The starting design was a 120-residue nanobody directed at the RNA-binding protein Hfq from Acidobacteriota.

Target sequence: MNIQDEFLNNARKDKTILAVFFTNGKKIIGKIKNFDRFTILLELANKQEQLVFKHAISSMTPAKYMKQRQHFPLD

Starting nanobody sequence: QVQLQESGGGLVQAGGSLRLSCAASGSLSGILAMGWYRQAPGKQRELVAAIVSGIGIVYANSVKGRFTISRDNAANTVYLQMNSLKPEDTAVYYCNVYRLGRGSRIDPYWGQGTQVTVSS

The two are predicted to dock like this:
Amino acid sequence: MNIQDEFLNNARKDKTILAVFFTNGKKIIGKIKNFDRFTILLELANKQEQLVFKHAISSMTPAKYMKQRQHFPLD
Amino acid sequence: QVQLQESGGGLVQAGGSLRLSCAASGSLSGILAMGWYRQAPGKQRELVAAIVSGIGIVYANSVKGRFTISRDNAANTVYLQMNSLKPEDTAVYYCNVYRLGRGSRIDPYWGQGTQVTVSS
Repeated sequence: MNIQDEFLNNARKDKTILAVFFTNGKKIIGKIKNFDRFTILLELANKQEQLVFKHAISSMTPAKYMKQRQHFPLD
Repeated sequence: QVQLQESGGGLVQAGGSLRLSCAASGSLSGILAMGWYRQAPGKQRELVAAIVSGIGIVYANSVKGRFTISRDNAANTVYLQMNSLKPEDTAVYYCNVYRLGRGSRIDPYWGQGTQVTVSS
């Protein structure tokens, strides 16, 4: 199991609310319900299940860290 | 429980075009995504393009601007228009459907594949 799979497994088990950032700059907030080699299934706040492709994700972080205003402008 | 039938592969010269079709039948409720993957000899299967419920269309970087995915909802058919083909596009192309299964399972379904060969 690589480090990516371990992170995803732990986030799913812990029901971590994640901010998922896409390569196009957009963001989705949700919990991991399941995942496979190519995809992640997220549960959104409205309880809808949203499939996302790992290829389109730039980063993921626990959503509570965003309340700390960790944003830092970069070029 | 989902059957996928691909068509449209073949041999084409570099710079040419092909259009792939995939007709889906069977239990089509709960579709999360429909799309195309490819696998070249000695390489892992990779995403080419997908139409994702709730998100829209996703392309691999290597095919953006050259390939176009589309869907005919009435016919439950997805298409891949491949333009400006290159020898590196040579692969078996697989139609794929992801269906939401019981207990939030992600149920992938795959077609048998269609060969695309691009000669220089």

All structures and effects on binding described here came from computation, and none was measured in a laboratory. Residues are numbered sequentially along each chain, without an antibody numbering scheme.

The nanobody lay across the target's strands and an adjoining loop. Binder A33, Y37, L47, A50, V52 and Y98 surrounded target F53, while binder L32, Y98 and I106 met target L51. In CDR2, S53 and I55 contacted target Q50. CDR3 extended over target K33, N34, F35, T39, L41 and E49, and framework Q44 hydrogen-bonded to target R37. Each mutant was compared with the baseline, the best design up to that point, and mutations are given in binder numbering.

## S29R in CDR1

The predicted effect of S29R on binding to Hfq was favorable. Neither serine nor arginine made a steady target contact here. Hydrogen bonds appeared elsewhere, from the binder's R45 backbone to target R37 and from binder Y98 to target D36, so any benefit was probably indirect. S29R entered the baseline.

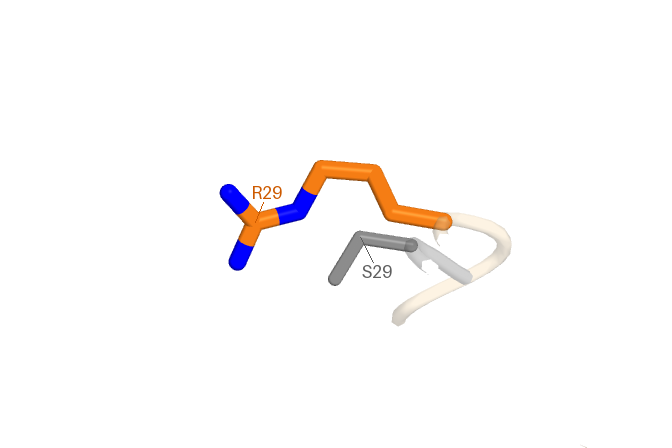
The S29R site, with the old side chain in gray and the new one in orange; target residues, blue in these close-ups, are too distant to appear here. Here and below, any dashes link polar atoms that lie close in one sampled model; the discussion ignores those that don't recur across predictions.

## I106F in CDR3

For I106F, the model expected binding to fall. Isoleucine had packed against target N34, F35, L41 and L51, and phenylalanine exchanged L41 for D36. Binder W110 gained target F38, but binder Y98 lost target F53, binder L100 lost target L41, and the backbone hydrogen bond from binder S104 to target N34 disappeared. The rigid ring may have been too bulky to fit without displacing the rest of CDR3. The mutation was dropped.

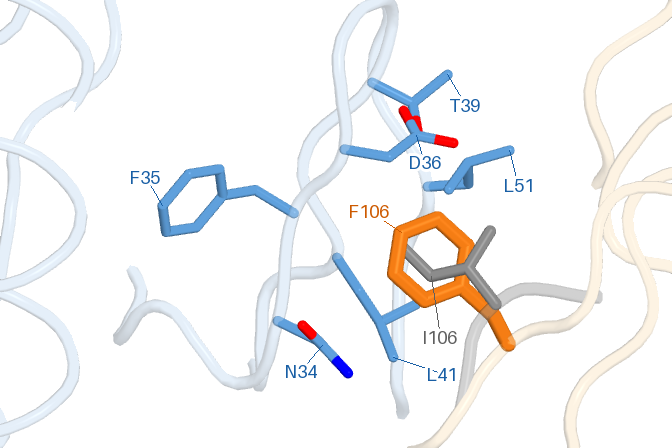
I106F beside target N34, F35, D36, T39, L41 and L51.

## G54D in CDR2

G54D was of note because it was predicted to impair binding severely. Glycine had only grazed target Q50, and the mutant could not be placed on the target with confidence, leaving no contacts to interpret. Glycine permits backbone angles that other residues disfavor, so aspartate may have distorted the turn between binder S53 and I55 or crowded the target. G54 was retained.

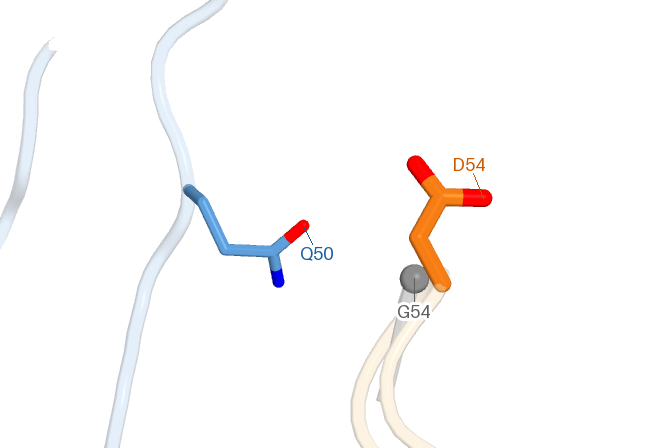
G54D near target Q50.

## R105Q in CDR3

Taken on its own, R105Q appeared binding-neutral in the prediction. Both side chains made only marginal contact with target N34, which suggested that the positive charge contributed little here. The baseline kept R105.

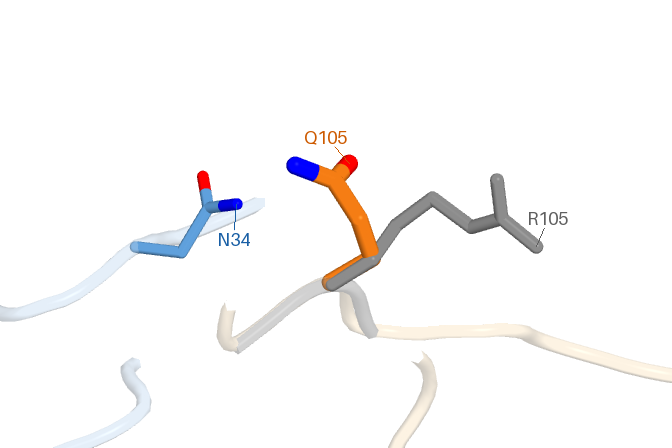
R105Q near target N34.

## I55V in CDR2

The computed effect of I55V on binding was strongly unfavorable. Isoleucine had packed against target Q50, whereas valine, one carbon smaller, merely brushed target Q50 and L51. A new contact between binder W110 and target F38 did not compensate. The position seemed to need enough reach to rest firmly on the target strand, and valine was not adopted.

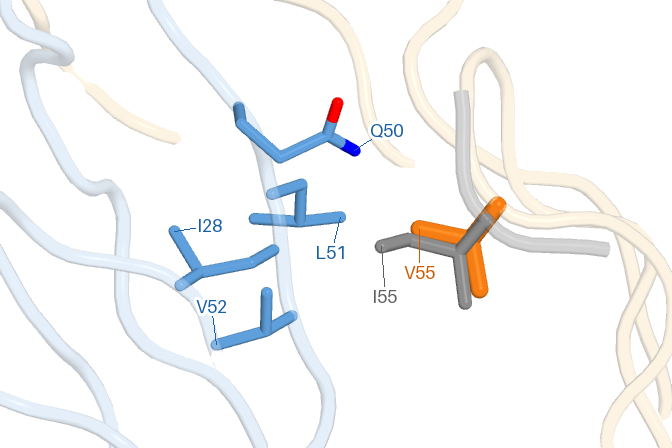
I55V with target I28, Q50, L51 and V52.

## L32F in CDR1

With L32F, binding was expected to fall sharply. Leucine had packed against target L51, but phenylalanine yielded no reliable model of the complex. Because both residues are hydrophobic, size or shape was the likelier cause, although no clash could be confirmed. L32 stayed.

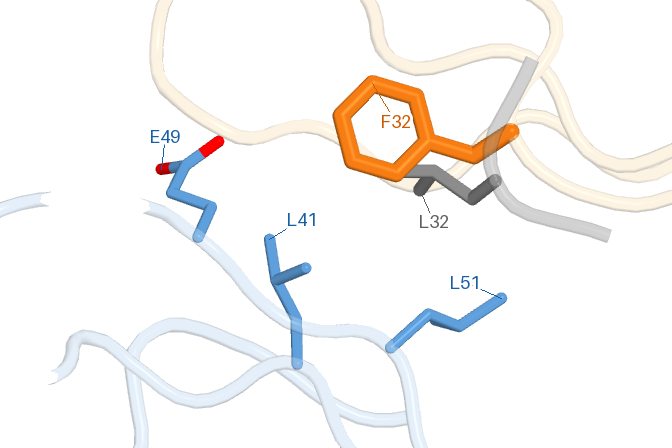
L32F with target L41, E49 and L51.

## S104A in CDR3

S104A merited attention because it greatly weakened predicted binding. Alanine preserved serine's packing on target K33 and its backbone hydrogen bond to target N34, but lacked the hydroxyl that had bonded to target E49. The bond from binder Y98 to target D36 was also lost, while binder Y37 and L47 gained target F53 and H55, respectively. The hydroxyl probably anchored CDR3 to the target's carboxylate, and serine was kept.

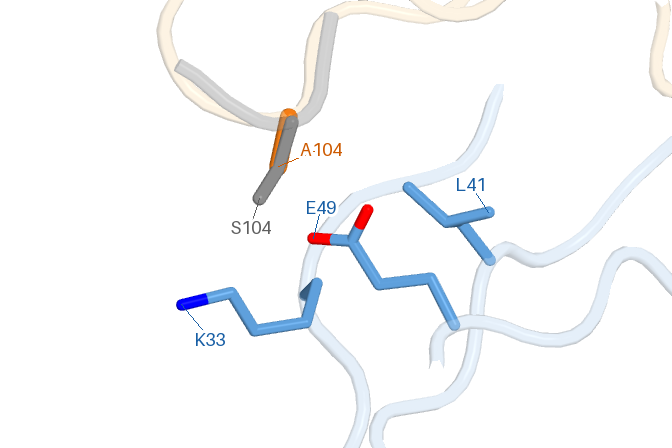
S104A with target K33, L41 and E49.

## I106L in CDR3

As a single change, I106L appeared to favor binding in the model. Leucine kept isoleucine's packing on target N34, F35 and L41 but gave up L51, which binder V52 now reached. Binder A33 and Y98 both lost target F53, so the contacts did not readily explain the gain. Together with I106F, the result suggested a site suited to a medium-sized aliphatic chain, with leucine's branching fitting best. I106L joined S29R in the baseline.

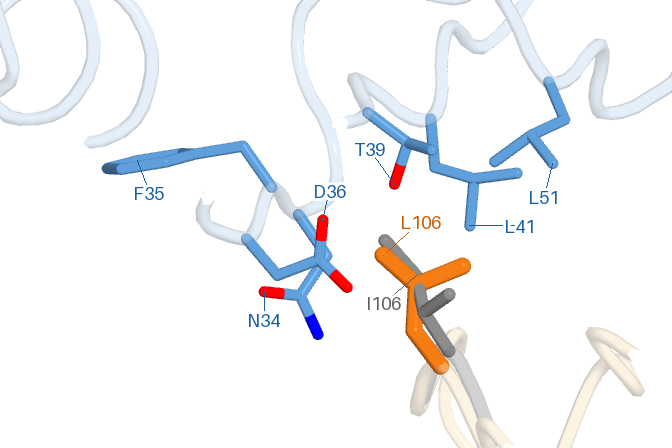
I106L beside target N34, F35, D36, T39, L41 and L51.

## I55L in CDR2

The modelled effect of I55L on binding was favorable. Where isoleucine had packed only on target Q50, leucine also reached target F22 and V52, and binder A33 regained target F53. Leucine branches farther from the backbone, which probably carried its methyl groups onto this hydrophobic patch. That reading also fitted the poor result with the shorter valine. I55L was carried forward.

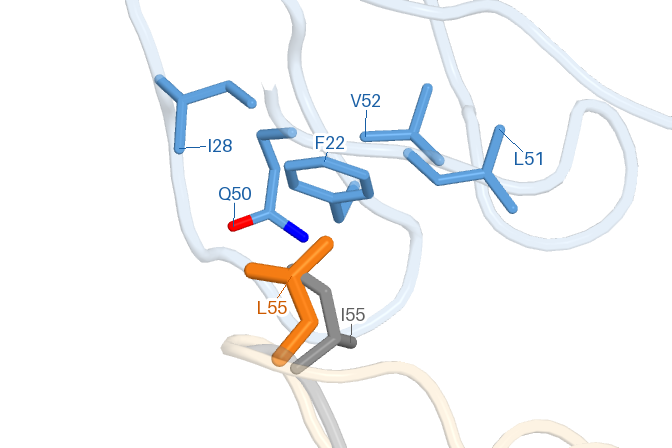
I55L with target F22, I28, Q50, L51 and V52.

## M34K in CDR1

For M34K, the model expected binding to hold. Neither residue had a stable contact with the target. This position usually points into a nanobody's core, so the result did not establish that a charge would be harmless to folding. Methionine remained.

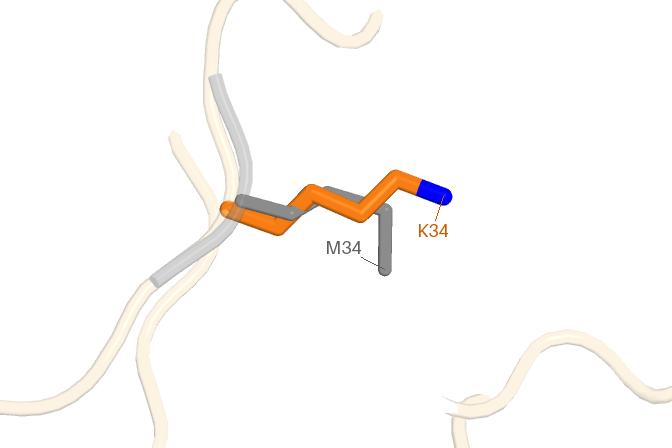
The M34K site, with no target residue close enough to draw.

## I57T in CDR2

I57T was of interest because it left predicted binding about the same. Neither isoleucine nor the more polar threonine engaged the target consistently, so hydrophobicity here seemed unimportant to the interface. The baseline was unchanged.

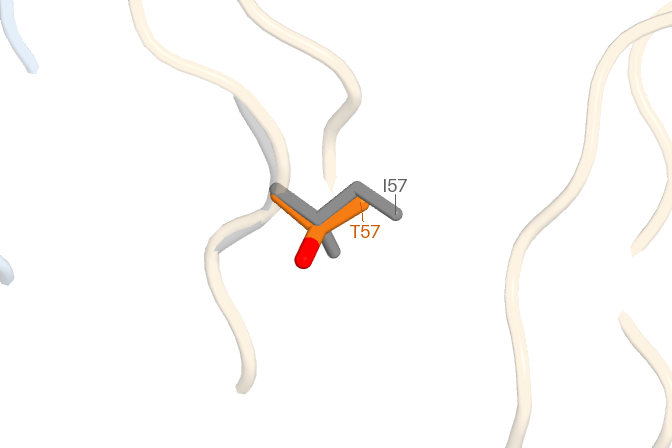
The I57T site, with no target residue in range.

## Y98S in CDR3

Considered alone, Y98S appeared to disfavor binding in the prediction. Tyrosine had hydrogen-bonded to target D36 and packed against target D36, T39 and L51, whereas serine kept only a faint contact with L51. Binder L55 also lost target F22, and binder L100 lost target L41. Serine retained a hydroxyl but evidently lacked the ring needed to cover this surface and reach D36. Y98 was kept.

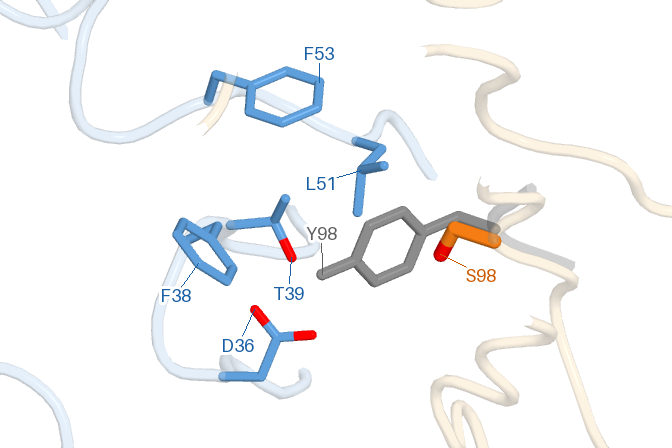
Y98S with target D36, F38, T39, L51 and F53.

## R102S in CDR3

R102S had essentially no computed effect on binding. Neither side chain held a steady target contact, consistent with this part of the loop facing solvent. The mutation was not carried forward.

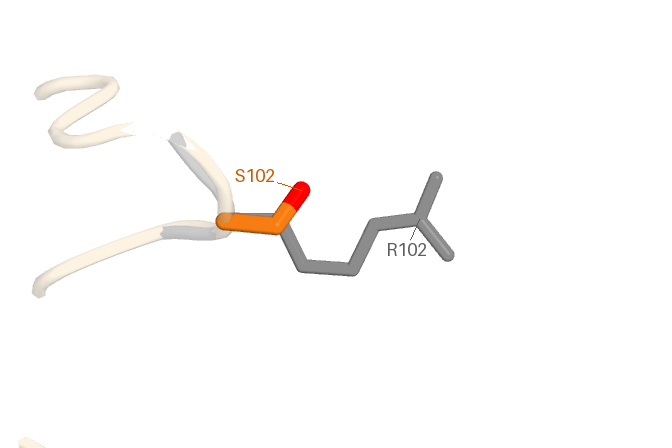
The R102S site, with no target residue near enough to show.

## Y59S in CDR2

With Y59S, binding was expected to hold. The backbone hydrogen bond to target H55 survived removal of the ring, suggesting that the ring added little. The baseline kept tyrosine.

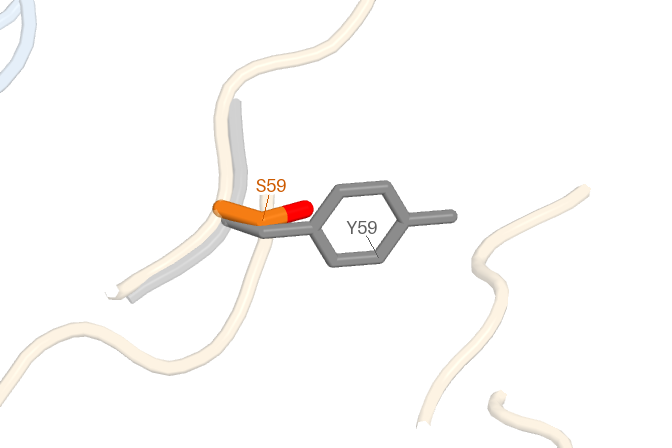
The Y59S site, with no target residue drawn.

## Y59R in CDR2

Y59R was informative because it did not appreciably move predicted binding. Arginine made the same backbone hydrogen bond to target H55 as tyrosine, and its charge found no target partner. It was not adopted.

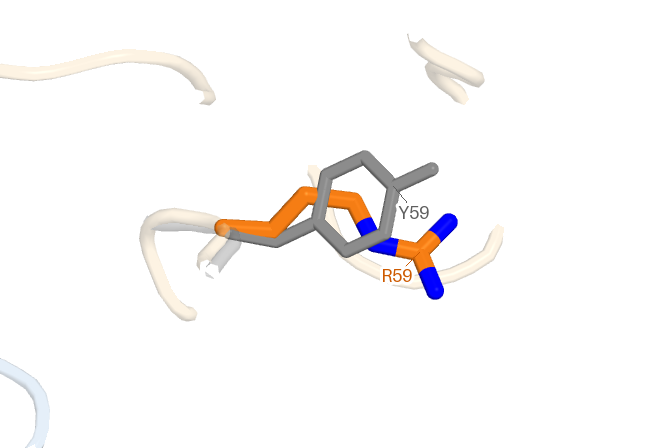
The Y59R site, with no target residue within drawing distance.

## Y59I in CDR2

On its own, Y59I appeared binding-neutral in the model. The backbone hydrogen bond to target H55 again persisted, while binder V58 gained target H55 and binder L55 lost target F22. Small, charged and aliphatic replacements thus behaved alike, as expected of a main-chain contact. Y59 remained.

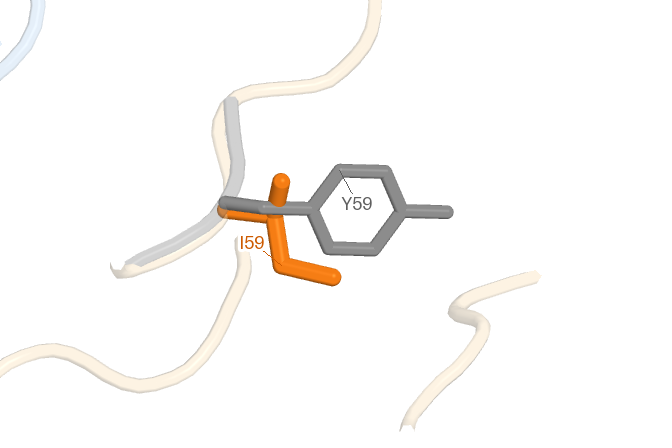
The Y59I site, with no target residue nearby.

## Final design and target preferences

The best design combined S29R, I106L and I55L. Its predicted binding was far better than that of the starting design, and its interface was modelled with confidence.

Final nanobody sequence: QVQLQESGGGLVQAGGSLRLSCAASGSLRGILAMGWYRQAPGKQRELVAAIVSGLGIVYANSVKGRFTISRDNAANTVYLQMNSLKPEDTAVYYCNVYRLGRGSRLDPYWGQGTQVTVSS

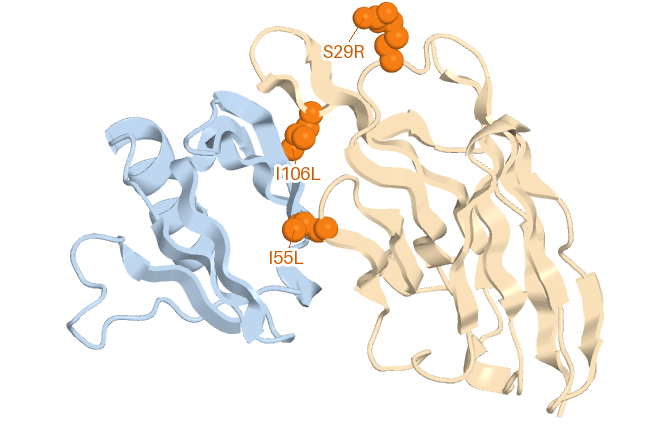
The final complex, with the target in pale blue, the binder in pale orange and the side chains changed by S29R, I55L and I106L as orange spheres.

The predictions favored closely fitted aliphatic side chains on the target's exposed strands. Leucine was the best residue tested at binder position 32 against target L51, at 55 against target F22, Q50 and V52, and at 106 against target N34, F35 and L41. Binder A33, L47, A50 and V52 covered target F53, although these positions were not varied.

The favored polar anchors were the hydroxyl of binder S104, paired with target E49, and binder Y98, which combined ring packing with a hydrogen bond to target D36. Arginine was preferred to serine at binder position 29, without a direct contact to explain it. Binder position 59 accepted varied side chains, and the substitutions at 34, 57, 102 and 105 made little difference.

The predictions argued against phenylalanine at binder positions 32 and 106, aspartate in place of G54, a shorter side chain at 55, and removal of either the S104 hydroxyl or the Y98 ring.